Student: What chemical problem does this site on the DUF4258 domain-containing protein pose?

Tutor: It mixes acidic loops, aromatic strands and a basic helical patch, so a binder faces both kinds of charge alongside nonpolar surface. All structures and outcomes here are computed, and none is confirmed by experiment.

Student: The target is: MSDLLPFPLSKKKALEIIRELSIGSERVFYSKHARSRMIEREITMPDVMECLRRGQVTDGPYQAPGGDWRFTISWFRAGSPLQIVGAIDVDEDGKYLVIVTTMQRER

The starting binder, our first incumbent, is: MSEEFRLALGRLRRFLYAHGPGGPEGPPTAEQMAENVRAAEIALRRLGDPEARAAYERFLRIYEAGRDAYDAHERFLELLVEVYARRQ

Backbone model:
Amino acid sequence: MSDLLPFPLSKKKALEIIRELSIGSERVFYSKHARSRMIEREITMPDVMECLRRGQVTDGPYQAPGGDWRFTISWFRAGSPLQIVGAIDVDEDGKYLVIVTTMQRER
Amino acid sequence: MSEEFRLALGRLRRFLYAHGPGGPEGPPTAEQMAENVRAAEIALRRLGDPEARAAYERFLRIYEAGRDAYDAHERFLELLVEVYARRQ
């Protein structure tokens, strides 16, 4: 059995996995949409990594139809929350994270 | 979702995000492309869907022409998930 993720995936366990995968950056990937949003909002990759390392899961995890687990993690930056929508996924090499989009409320 | 399909889909997703425009791994190597072809064959054989296979072949044509194939690969993934979901 190569199912590397518990079912169902709890919020606590999801955060543990996010922390594990964000120690370095080699297992964190960005969708084209996320990259575009980051440019629009002047959010940098270090900003995202800090959120993954220090934030709290505020929504999810929920399993998407493709089997990946979607979550929102949030961390306070420059007087407002930075929110990251991400996914935990697996392949035969192990777990990885995808940054699906970023959101920050206007201030 | 079978384990084999699930892992193949994960490999295909990682490929898209690692090697797309601005992706951290840059353009795929020949080896990385071969891995993508193998994962796609696993997924396509599982579904047996002609539209999904045509979508992957379109991706390959665009890629082999040296053009930006990100949207074609993304469409292929969307179709794989849609077809799979319809059959559940």

What does G20->L/A43->V do, in a binder loop and helix 2?

Tutor: It is predicted to boost binding greatly and becomes the incumbent. Neither position holds a steady target contact before or after, and binder R11 even loses target D91, so the contacts don't explain the gain.

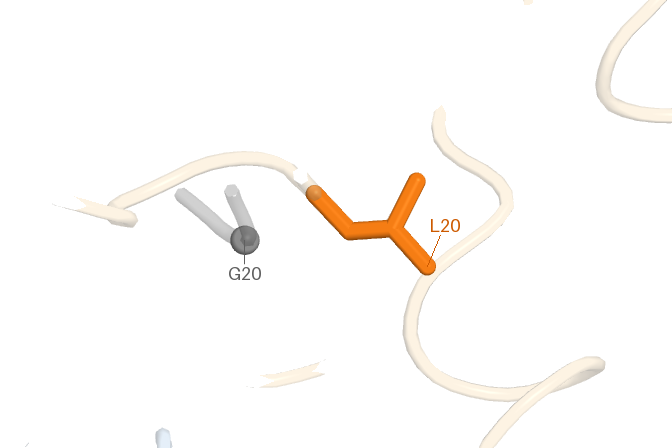
G20->L, with no target residue near enough to draw; close-ups show old side chains gray, new ones orange and target residues blue. In every panel, a dashed line is a polar contact in that particular model; a bond that most other predictions lack is treated as absent in the text.

Student: And E3->I/P21->D/Y63->F, in helix 1, a loop and helix 3?

Tutor: By the model, it is more likely to bind, and it takes over as incumbent. I3 trades hydrogen bonds to target S2 for nonpolar contact with L4. D21 keeps proline's backbone hydrogen bond to target R35 and adds a salt bridge. Position 63 stays off the interface. Both new contacts suit their partners, but neither can take sole credit.

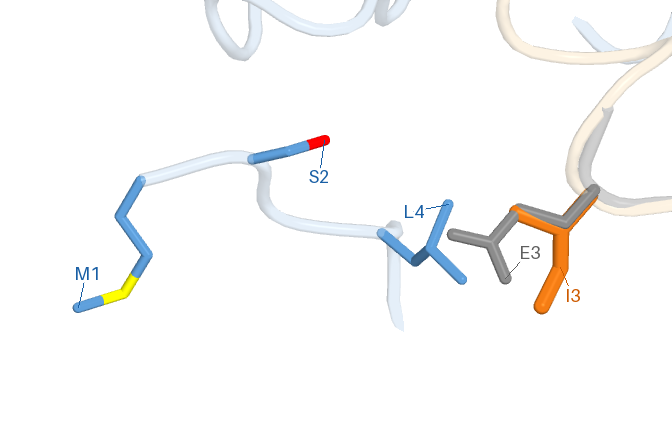
E3->I beside target M1, S2 and L4.

Student: What about I42->V/A52->V, in helices 2 and 3?

Tutor: The pair is predicted to boost binding, so it is carried forward too. Old and new side chains alike lack steady target contacts, leaving the cause unexplained.

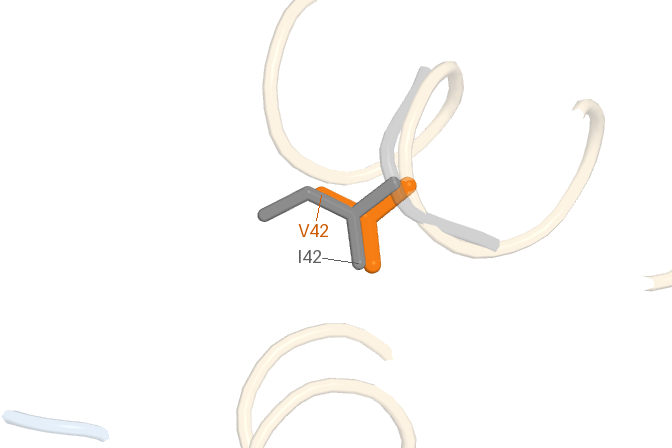
I42->V, with no target residue close enough to show.

Student: How does M1->Q/R14->K/A18->D fare, at the binder's tip and along helix 1?

Tutor: It is far less likely to bind, by the model, and has no reliable placement. In the incumbent, M1 touches target G66, A18 rests on F29, and R14 lies against F29 and Y96 while pairing with D91 and D93. Lysine keeps the charge but lacks arginine's flat, hydrogen-bonding head, and aspartate may suit an aromatic neighbor poorly.

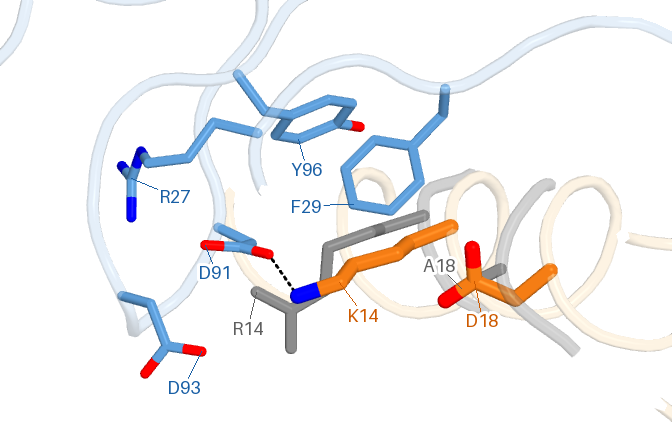
R14->K/A18->D with target R27, F29, D91, D93 and Y96.

Student: And M1->T/R14->H?

Tutor: Predicted binding diminishes sharply. H14 still meets target F29 and Y96 but loses the salt bridges to D91 and D93, as might be expected of a shorter, mostly neutral side chain. T1 also lets go of G66.

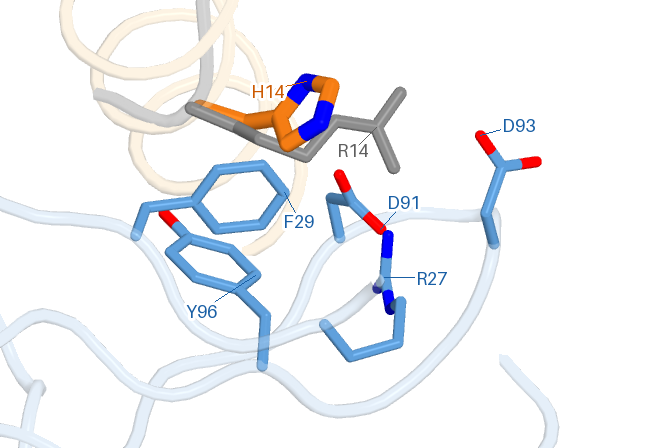
R14->H with target R27, F29, D91, D93 and Y96.

Student: What happens with M1->L and, in helix 4, D71->Y?

Tutor: The model makes this variant much less likely to bind. L1 loses target G66, and Y71 lies against K32 where aspartate formed a salt bridge. Binder D21 picks up that lysine, apparently without making up for the losses.

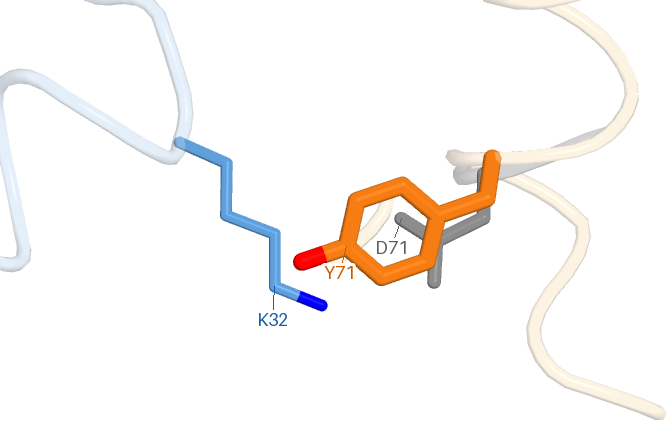
D71->Y beside target K32.

Student: Take A18->E/D21->V/Y70->K, which also reaches into helix 4.

Tutor: That is predicted to diminish binding greatly. E18 still touches target F29, but V21 exchanges the R35 salt bridge for contacts with S31 and K32. Y70 lay against K32 and hydrogen-bonded to its backbone, whereas K70 holds nothing steadily. Both D21->V and Y70->K add net positive charge near a basic patch, a plausible cost.

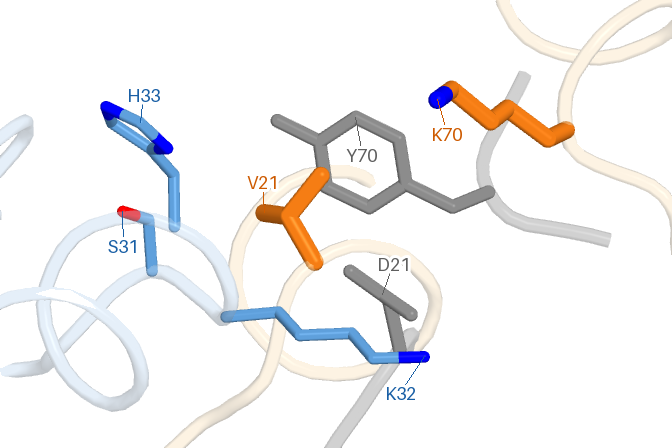
D21->V/Y70->K with target S31, K32 and H33, the old binder overlaid on the new pose.

Student: What of L7->Y, in helix 1, with Y70->F?

Tutor: By the model, binding becomes far less likely. Y7 keeps leucine's contacts with target V90, D91 and E92 and adds L4. F70 still leans on K32 but has no hydroxyl for the backbone hydrogen bond. That bond may matter, or the ring at 7 may fit poorly.

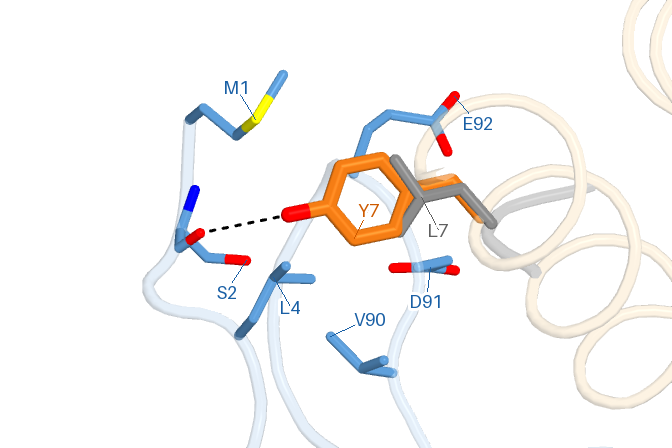
L7->Y among target M1, S2, L4, V90, D91 and E92.

Student: And R14->I/Y17->V, both in helix 1?

Tutor: It is predicted to diminish binding, plainly though not drastically. I14 retains target F29 and Y96 but gives up the salt bridges and the backbone hydrogen bond to Y96. V17 keeps F29 and V98, swapping S31 for Y30. The surviving nonpolar contact may cushion the loss.

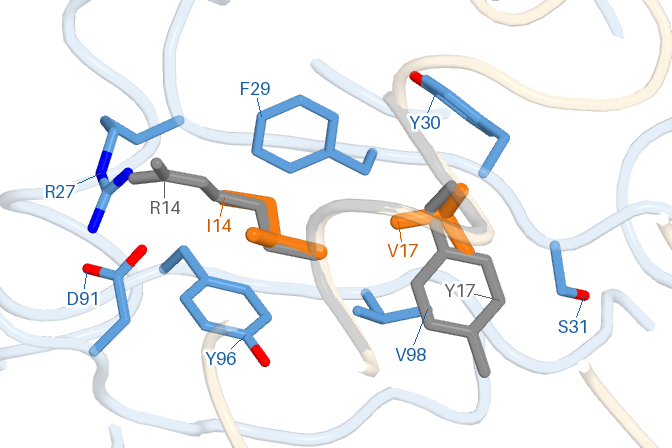
R14->I/Y17->V with target R27, F29, Y30, S31, D91, Y96 and V98.

Student: How about G10->S, midway along helix 1, with Y70->D?

Tutor: This one is far less likely to bind, by the model. S10 keeps glycine's backbone hydrogen bond to target Y96 and adds bonds to D89, V90 and Y96, while D70 only grazes K32. Binder L7 loses V90, so serine may crowd a close approach, though removing the tyrosine could account for the drop.

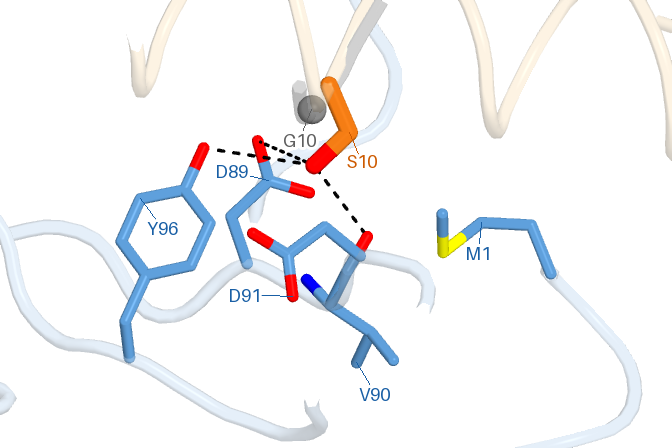
G10->S with target M1, D89, V90, D91 and Y96.

Student: What does A18->V/D71->S do?

Tutor: A large drop in binding is predicted. V18 still touches target F29, but binder Y17 and P24 lose that ring, perhaps displaced by the extra bulk. Neutral S71 loses K32, which again pairs with binder D21.

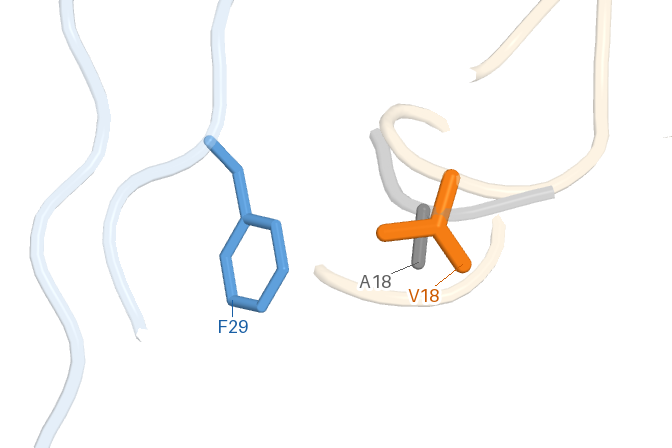
A18->V beside target F29.

Student: And L7->I/R11->H/A18->F, all in helix 1?

Tutor: They are predicted to diminish binding severely, and the model cannot place the binder with confidence. The incumbent's R11 pairs with target D91, E92 and D93, which histidine would struggle to match. Reshaping 7 and enlarging 18 may also interfere.

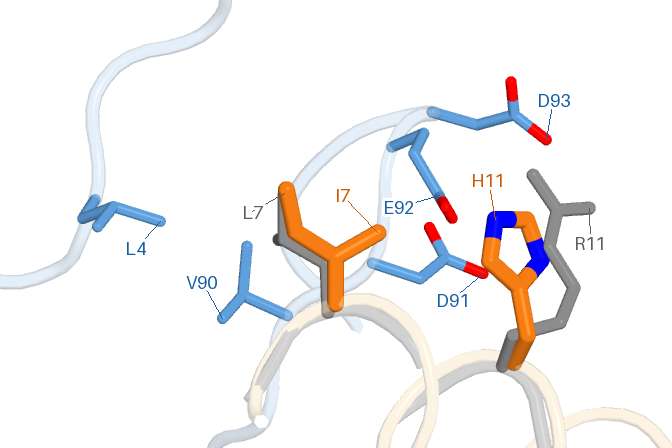
L7->I/R11->H overlaid on the incumbent's pose, with target L4, V90, D91, E92 and D93.

Student: What about L7->N/R14->V?

Tutor: The model rates it much less likely to bind. Polar N7 keeps only target E92, and V14 touches F29 and Y96 without salt bridges. Binder R6, L9 and G10 lose contacts with G67, G66 and Y96 respectively, suggesting that helix 1 sits less snugly.

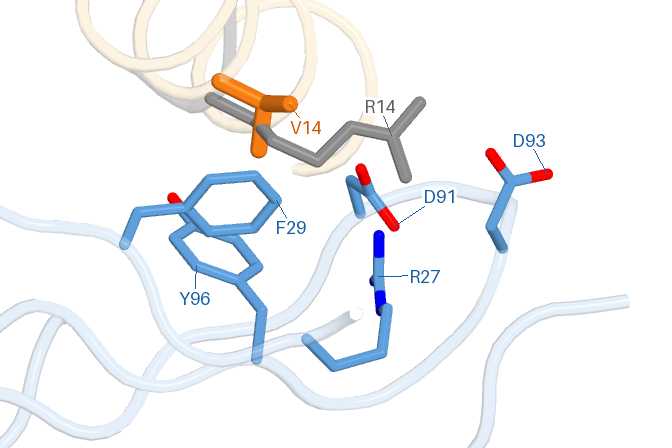
R14->V with target R27, F29, D91, D93 and Y96.

Student: How does R13->H, in helix 1, fare with L20->G/Y70->E?

Tutor: Together they are predicted to diminish binding greatly. R13 paired with target D68 and D89 and hydrogen-bonded to the G66 backbone; H13 merely brushes D89 and Y96. Position 20 skims R35 either way. E70 leaves K32 for a salt bridge with R35, while binder D21 loses its own. Arginine's reach and charge are probably missed, among other things.

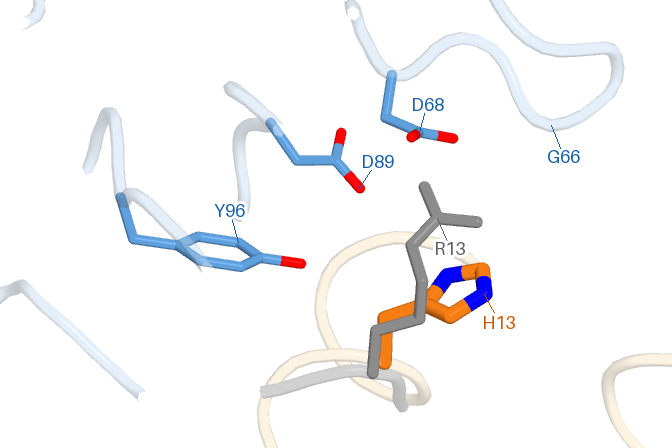
R13->H with target G66, D68, D89 and Y96.

Student: And L9->F, in helix 1, with D71->N?

Tutor: Binding is far less likely, by the model. F9 rests on target G66 as leucine did, although binder V81 loses that contact. N71 resembles aspartate in shape yet hardly reaches K32, which suggests the negative charge matters.

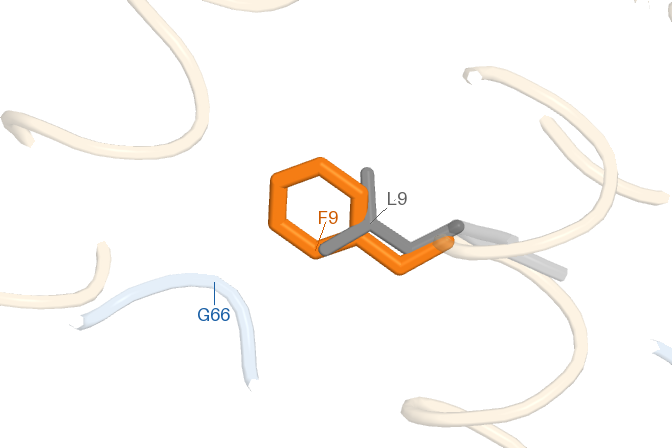
L9->F beside target G66.

Student: What comes of M1->Y/L7->R?

Tutor: Predicted binding falls steeply. Y1 loses target G66, and R7 abandons V90, D91 and E92 for a salt bridge with D3. The new charge pair apparently cannot offset the lost packing.

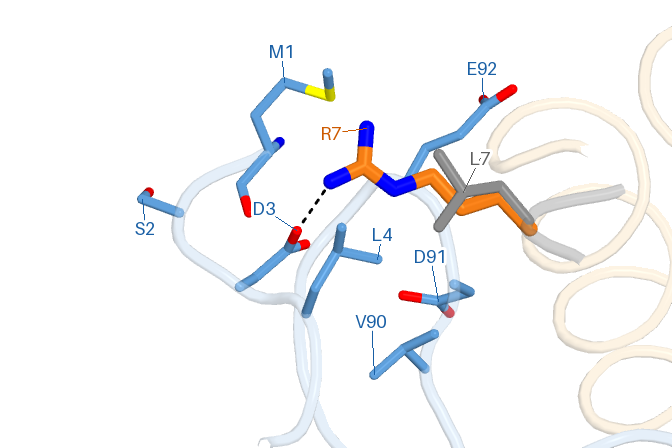
L7->R among target M1, S2, D3, L4, V90, D91 and E92.

Student: And R6->T, in helix 1, with Y70->A?

Tutor: It is much less likely to bind, by the model. T6 lacks arginine's hydrogen bond to the target G67 backbone and scarcely meets V90, while A70 loses K32. Both side chains seem too short for their former partners.

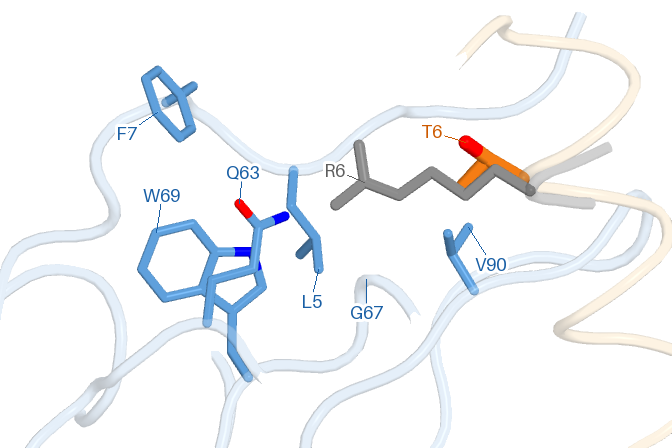
R6->T with target L5, F7, Q63, G67, W69 and V90.

Student: What about R11->M/R14->F/Y70->M?

Tutor: This is predicted to diminish binding greatly, with no trustworthy pose. It removes the positive charges that met target D91, E92 and D93, plus the hydroxyl near K32. Nonpolar replacements could supply none of that bonding.

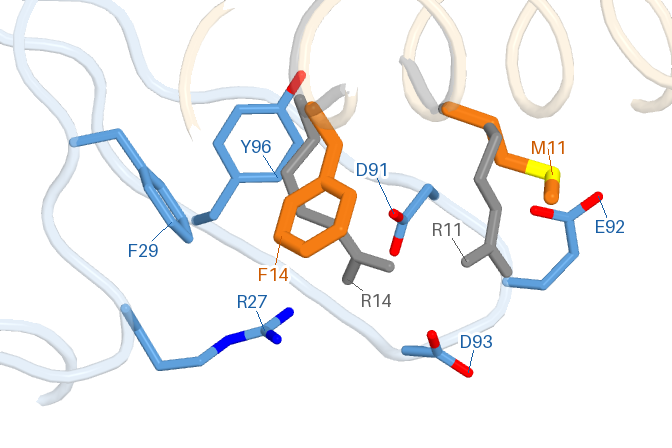
R11->M/R14->F overlaid on the incumbent's pose, with target R27, F29, D91, E92, D93 and Y96.

Student: Which design is best overall?

Tutor: The one carrying G20->L/A43->V, E3->I/P21->D/Y63->F and I42->V/A52->V. By the model, it is far more likely to bind than the start, and its interface is confidently predicted.

Its sequence is: MSIEFRLALGRLRRFLYAHLDGGPEGPPTAEQMAENVRAAEVVLRRLGDPEVRAAYERFLRIFEAGRDAYDAHERFLELLVEVYARRQ

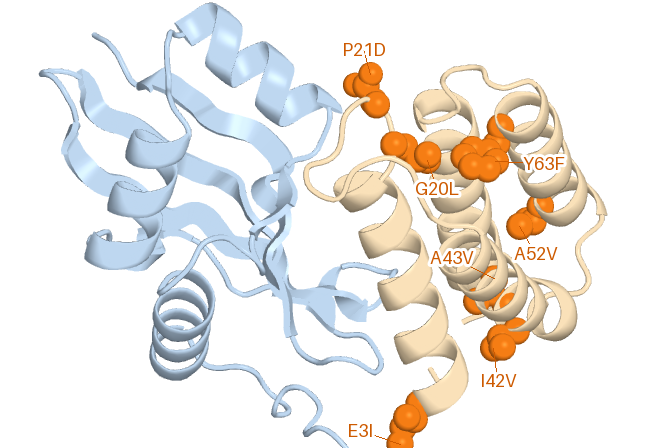
The final complex, target pale blue and binder pale orange, with side chains that differ from the start as orange spheres.

Student: So what does this target want from a binder?

Tutor: The predictions favor a helix offering arginines at 11, 13 and 14 to the target's acidic D68, D89 and D91 to D93, with R6 reaching the G67 backbone. Around them, they favor nonpolar I3 against target L4, L7 against V90, M1 and L9 against G66, a small G10 by Y96, and Y17 and A18 on F29. The basic patch suits binder D21 at R35, with D71 and hydroxyl-bearing Y70 at K32.

They discourage removing those charges, replacing Y70 or L7, and enlarging positions 10 or 18. Since changes came in groups, each preference is an inference, and some predicted gains arise away from the interface, where contacts offer no explanation.